# A nanobody against a recombinase zinc beta ribbon domain

The target, from a Micromonospora recombinase zinc beta ribbon domain-containing protein: MNEDDTGLWLLTDLARCTTCEQYLQPYAAAPCRRFYVCFCHEGLYDAQHLEALVVGFAAAYDRRTATTRPLITYQRWQESTRADLRQHLIRLVEQALVHGPESVELRWTHSGTSVLANQG

The starting nanobody: QVQLQESGGGLVQPGGSLRLSCIASGRTDEIVAVGWFRQVPGKERTFVSGIMFSNDKPYYVNSVKGRFTISRDRAKNTVYLQMNSLKPEDTAVYYCAAIDLDTMKKYWGQGTQVTVSS

The site on the target combined strands bearing Gln25, Tyr27, Phe35, Val37 and Leu44 with loops bearing Cys20, Gln22 and the stretch from Cys38 to Gly43. The nanobody met it with all three CDRs and part of its framework. Residues are numbered sequentially along each chain, without an antibody scheme, and all mutations were in the nanobody.

All structures and outcomes here were computed rather than measured, and real binding may differ.

## 1. V32I/G35A/K106N

In CDR1, Val32 rested on target Tyr27 and Gly35 grazed target Phe39, while Lys106 in CDR3 hydrogen-bonded to the target backbone at Phe39 and His41. The mutant was a poorer predicted binder than the starting design, which remained the current lead. It could not be placed reliably, leaving the cause unclear.

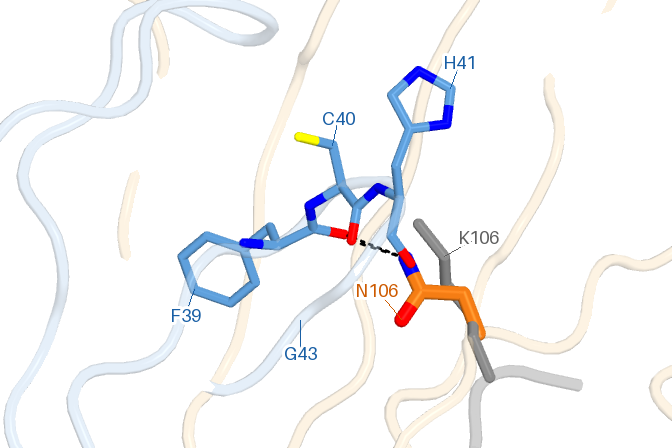
K106N near target Phe39, Cys40 and His41, with the old side chain gray, the new one orange and target residues blue. Only one of the repeated predictions is pictured each time, with dashes for its possible hydrogen bonds; the text goes by what most predictions agree on, which may be fewer bonds.

## 2. S54A

Ser54 in CDR2 lay against target Tyr27. Removing its hydroxyl left predicted binding about the same, and the mutation was not kept. Alanine preserved the contact, and nanobody Met52 reached target Phe39. The hydroxyl was apparently dispensable.

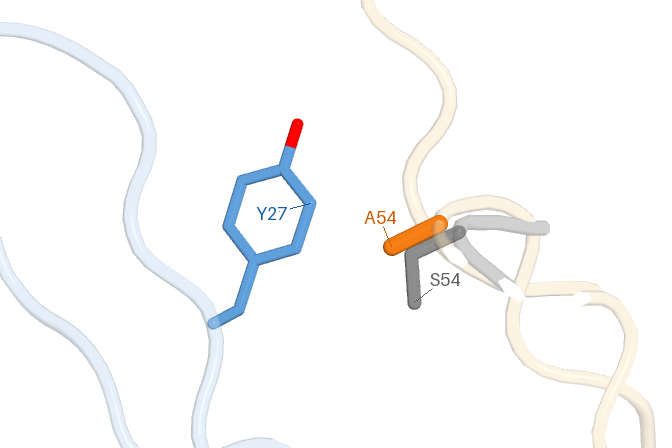
S54A beside target Tyr27.

## 3. V32I/V34G/D100E

Val32 contacted target Tyr27, while Val34 in CDR1 and Asp100 in CDR3 only brushed target Phe39 and Leu44, respectively. This mutant scored below the current lead. Its position on the target was uncertain. Glycine may have weakened the strand supporting CDR1, but its effect was not isolated.

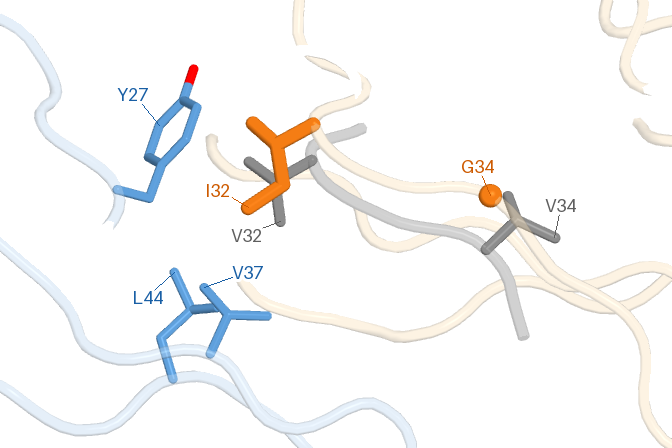
V32I and V34G with target Tyr27, Val37 and Leu44.

## 4. P58G

Pro58 in CDR2 had no lasting contact with the target. Replacing it with glycine was predicted to boost binding, and the mutant became the current lead. Gly58 also stayed clear of the target. Nanobody Met52 gained target Phe39, but had done so in S54A without benefit. Perhaps a freer backbone let CDR2 settle more comfortably.

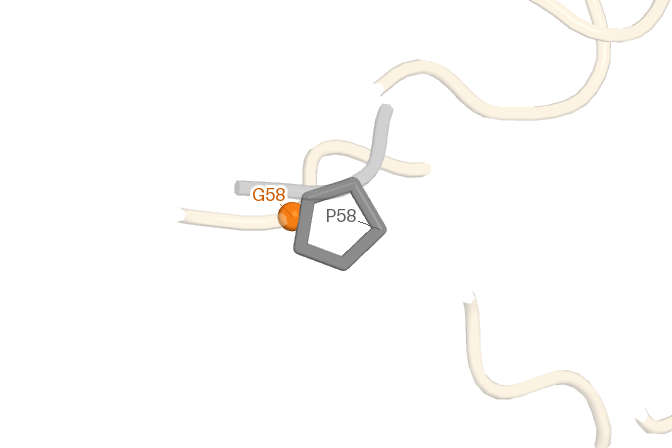
P58G, with no target residue close enough to be drawn.

## 5. V34I/S54G/I99L

Val34 skimmed target Phe39, Ser54 met target Tyr27, and Ile99 in CDR3 nestled against target Phe39, Gly43 and Leu44. The combination was predicted to diminish binding. Ile34 remained peripheral, Gly54 hardly reached Tyr27, and Leu99 lost Phe39. Thinner packing against both target rings may have been responsible.

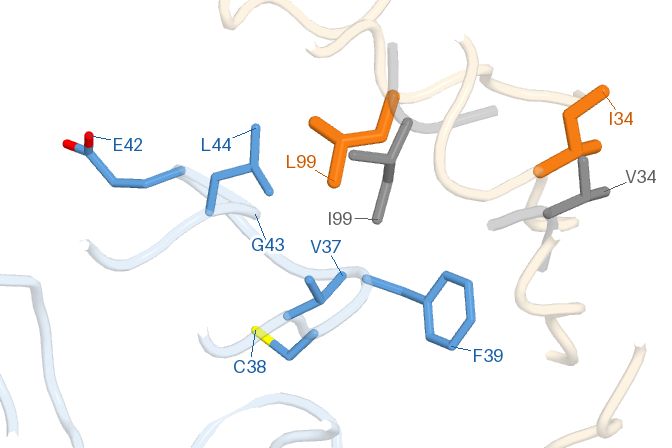
I99L and V34I near target Val37, Phe39, Gly43 and Leu44.

## 6. K106G

Lys106 leaned on target Cys40 and hydrogen-bonded to the target backbone at Phe39 and Cys40. The glycine mutant scored about level with the current lead and was set aside. Gly106 formed a main-chain hydrogen bond with the backbone of target His41, possibly offsetting the loss of the lysine.

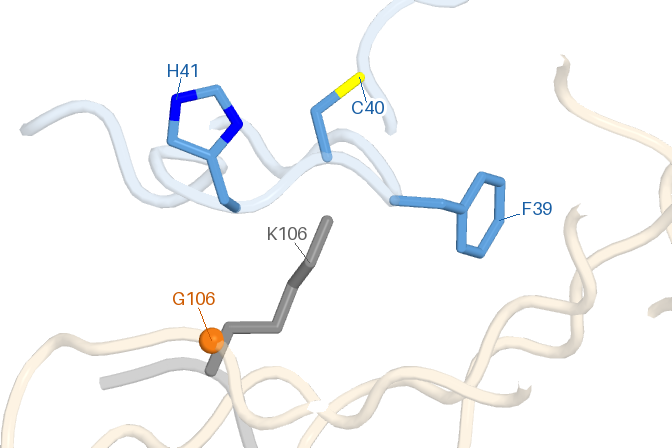
K106G beside target Phe39, Cys40 and His41.

## 7. G50V

Gly50 in CDR2 lay just within reach of target Phe39. Valine here made a poorer predicted binder. No dependable arrangement of the complex emerged, though a branched side chain may have taken space that the target's ring needed.

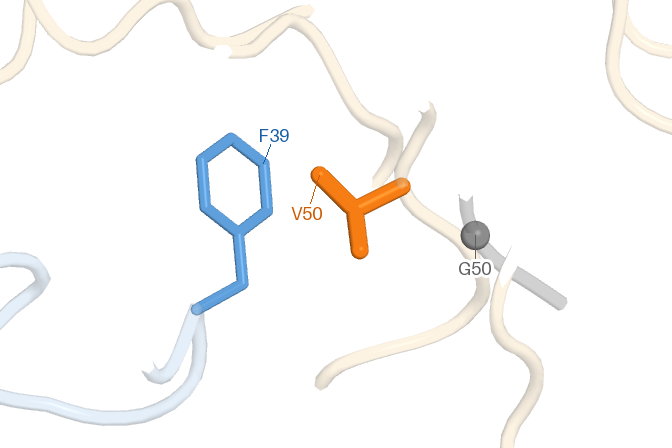
G50V next to target Phe39.

## 8. A33M/S54A/D100A

Ala33 in CDR1 sat against target Phe39, Ser54 touched target Tyr27, and Asp100 grazed target Leu44. The mutant scored far below the current lead and had no trustworthy docked position. Since S54A alone had been neutral earlier, suspicion fell on crowding by Met33 or loss of Asp100.

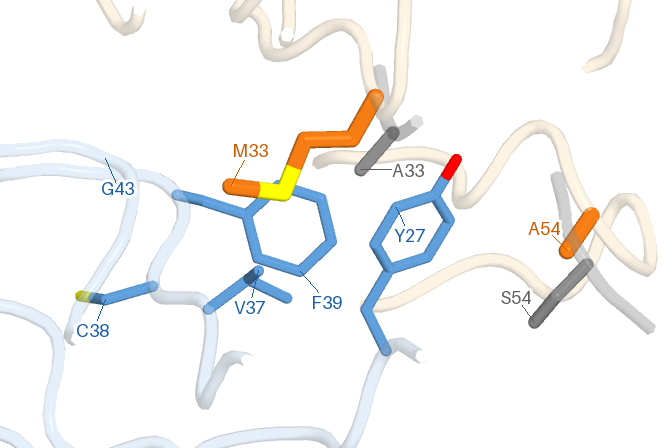
A33M and S54A with target Tyr27, Val37 and Phe39.

## 9. I99Y

Ile99 fitted among target Phe39, Gly43 and Leu44. Tyrosine was predicted to diminish binding sharply. The model could not settle on a binding mode. A rigid ring with a polar tip probably suited this close, largely nonpolar space less well than a compact aliphatic side chain.

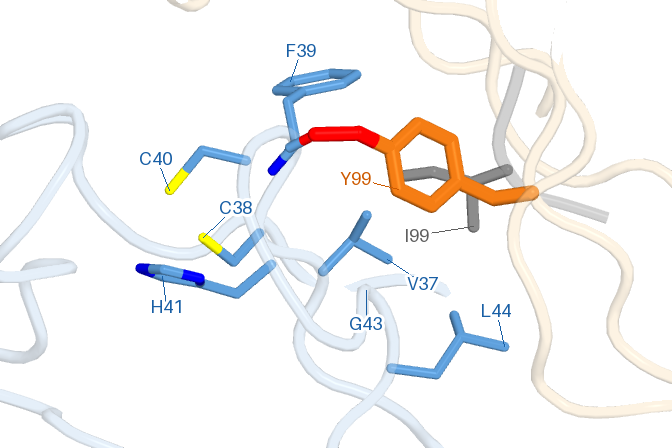
I99Y among target Val37, Phe39, Gly43 and Leu44.

## 10. G35S

Gly35 made no persistent target contact in the current lead. The serine mutant was a better predicted binder and took over as the current lead. Ser35 pressed against target Phe39 and nanobody Val32 gained target Val37, although nanobody Met52 and Ser54 lost target Tyr27. Serine plausibly filled a small gap beside Phe39. Alanine might have done likewise, but had been tried only alongside other mutations.

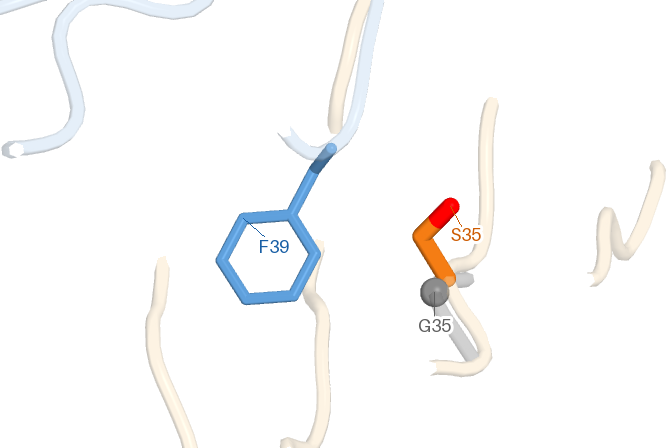
G35S beside target Phe39.

## 11. Y59P

Tyr59 in CDR2 hydrogen-bonded to target Gln25 and lay against both Gln25 and Phe39. With proline, the design scored below the current lead. Pro59 touched target Gln22 and Phe39 but not Gln25, and the backbone of nanobody Tyr60 lost its hydrogen bond to Gln22. Nanobody Ser35 gained a hydrogen bond to the Phe39 backbone, and Met52 and Ser54 recovered target Tyr27. In this setting, the lost polar contacts seemingly outweighed the gains.

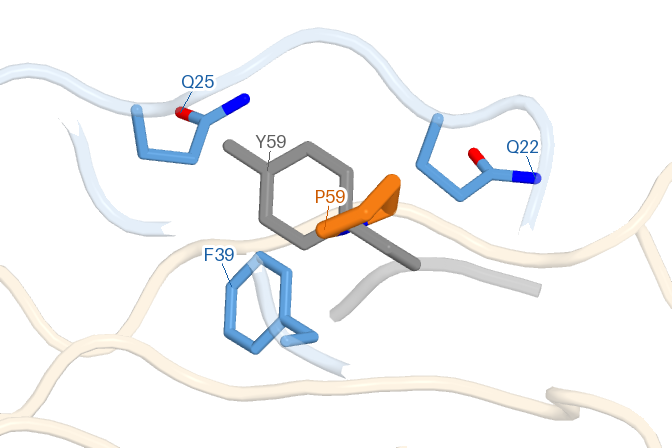
Y59P with target Gln22, Gln25 and Phe39.

## 12. S35G/K57R/M104Y

Ser35 abutted target Phe39, Lys57 in CDR2 had no regular partner on the target, and Met104 in CDR3 covered target Phe35 and Leu44. Together the mutations gave a poorer predicted binder. Gly35 scarcely met Phe39, and Arg57 stayed unengaged. Tyr104 kept Leu44 and hydrogen-bonded to target Arg33 but lost Phe35, while nanobody Leu101 gained Leu44. Undoing the favorable serine may alone have explained the decline.

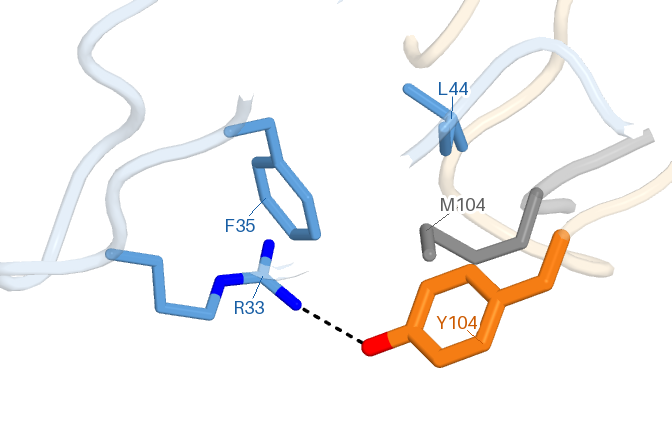
M104Y with target Arg33, Phe35 and Leu44.

## 13. I51F

Ile51 in CDR2 made only glancing contact with target Phe39. Phenylalanine was predicted to diminish binding. The new ring was just as marginal, so the contacts offered no explanation. This position usually faces a nanobody's core, where extra bulk could have disturbed CDR2.

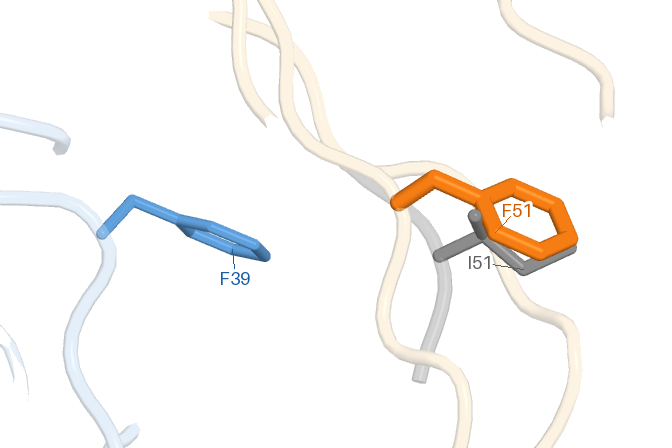
I51F near target Phe39.

## 14. A33F

The methyl group of Ala33 rested on target Phe39. The phenylalanine mutant was a much poorer predicted binder. Phe33 touched target Val37 and Phe39, but nanobody Val32 lost Val37, Ser35 lost Phe39, and Met52 lost target Gln25. New contacts, from nanobody Met52 and Ser54 to target Tyr27 and from Leu101 to target Arg33, did not compensate. The ring probably wedged the surfaces out of register, consistent with the result for the mutant containing A33M.

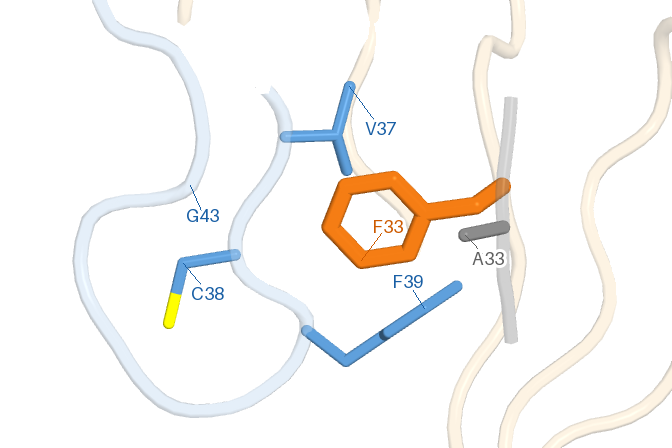
A33F against target Val37, Cys38, Phe39 and Gly43.

## 15. S35D/I51L/Y59R

Ser35 and, faintly, Ile51 touched target Phe39, while Tyr59 spanned Phe39 and its hydrogen-bond partner, target Gln25. This mutant fell far below the current lead in predicted binding. Its placement was unreliable. Burying charges near the nonpolar ring, especially that of Asp35, may have been costly, though no mutation was tested separately.

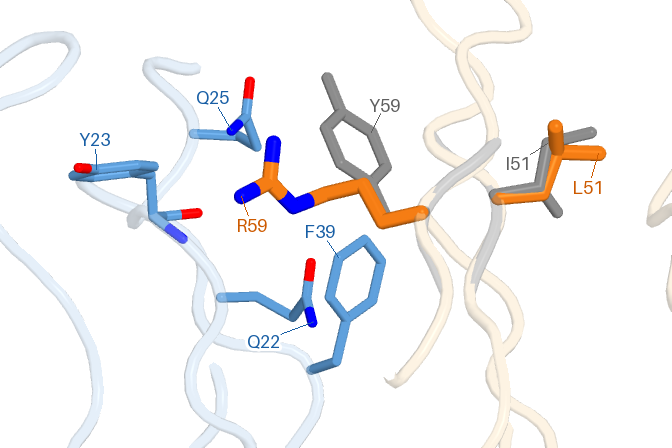
Y59R and I51L, laid onto the earlier design's pose, with target Gln22, Tyr23, Gln25 and Phe39.

## 16. V34M/I51Y/I99F

Val34 and Ile51 lay at the fringe of target Phe39, and Ile99 contacted target Gly43 and Leu44. Enlarging all three was predicted to diminish binding greatly. Met34 lost its slight contact, Tyr51 stayed marginal, and Phe99 kept Gly43 but lost Leu44. Nanobody Ser54 regained target Tyr27, and Lys106 hydrogen-bonded to the target's Cys40 backbone. The result echoed I51F and I99Y, suggesting that rings suited neither position.

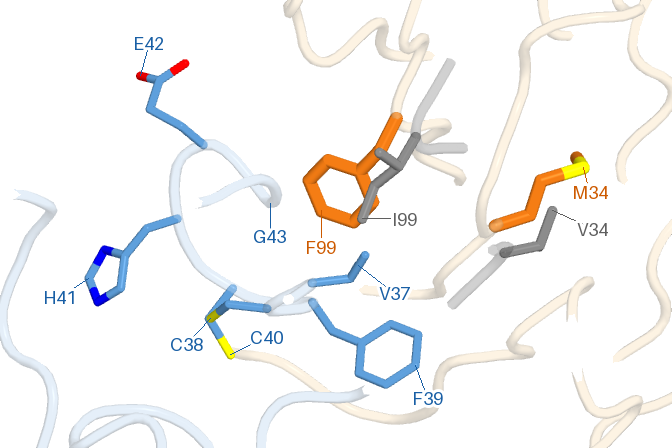
I99F and V34M near target Val37, Phe39 and Gly43.

## 17. Y59P/D100F/K106G

Tyr59 engaged target Gln25 and Phe39, Asp100 had no stable target contact, and Lys106 hydrogen-bonded to the Phe39 backbone. The mutant scored above the current lead and replaced it.

Pro59 kept only Phe39, Phe100 brushed target Leu44, and Gly106 bonded backbone to backbone with target His41. Nanobody Ser35 hydrogen-bonded to the Phe39 backbone, and framework Phe37 gained target Cys20 and Phe39. Nanobody Phe47 lost Cys20, and Tyr60 lost its bond to target Gln22. Y59P alone had been unfavorable and K106G neutral in an earlier lead, so the gain may have come from Phe100 or from the mutations jointly reseating the nanobody.

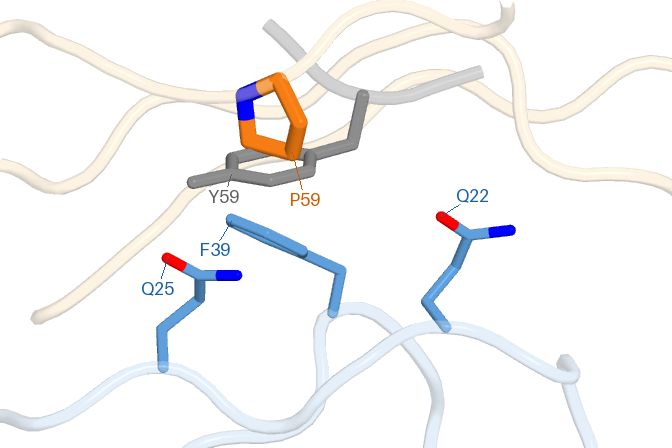
Y59P with target Gln22, Gln25 and Phe39.

## The resulting design

The best design overall carried G35S/P58G/Y59P/D100F/K106G. It was a far better predicted binder than the starting nanobody, and its interface was modelled with confidence.

Its sequence: QVQLQESGGGLVQPGGSLRLSCIASGRTDEIVAVSWFRQVPGKERTFVSGIMFSNDKGPYVNSVKGRFTISRDRAKNTVYLQMNSLKPEDTAVYYCAAIFLDTMKGYWGQGTQVTVSS

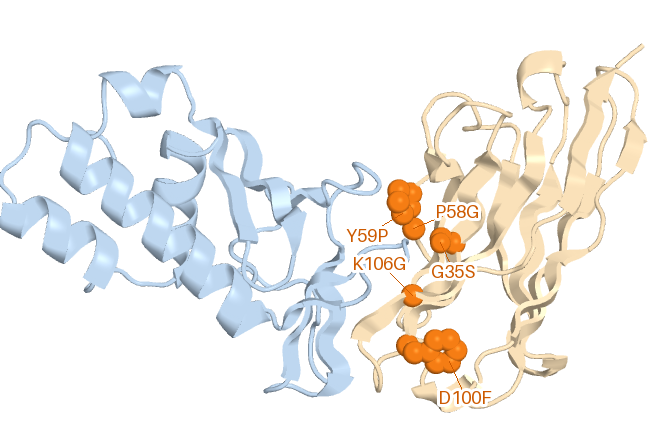
The whole final complex, with the target pale blue, the nanobody pale orange and side chains that differ from the start as orange spheres.

## What the target wants

The predictions favored a close enclosure of target Phe39. Nanobody Ala33 and Ser35 supplied small side chains, with Gly50 leaving room nearby, while Phe37, Phe47, Met52, Pro59 and Ile99 provided nonpolar walls. Position 99, which also reached target Gly43 and Leu44, did best with isoleucine.

Around this center, the modelled interface used nanobody Val32, Met52 and Ser54 to cover target Tyr27, and the hydrophobic Leu101 and Met104 to cover target Phe35. Hydrogen bonds ran from nanobody Ser35 to the target's Phe39 backbone, from the Met104 backbone to that of target Leu44, and from the Gly106 backbone and framework Trp108 to target His41.

The predictions also favored glycine over proline at nanobody position 58, but preferred proline at 59 only together with D100F/K106G. They argued against bulk at positions 33 and 50, aromatic rings at 51 and 99 and, less certainly, charges beside target Phe39.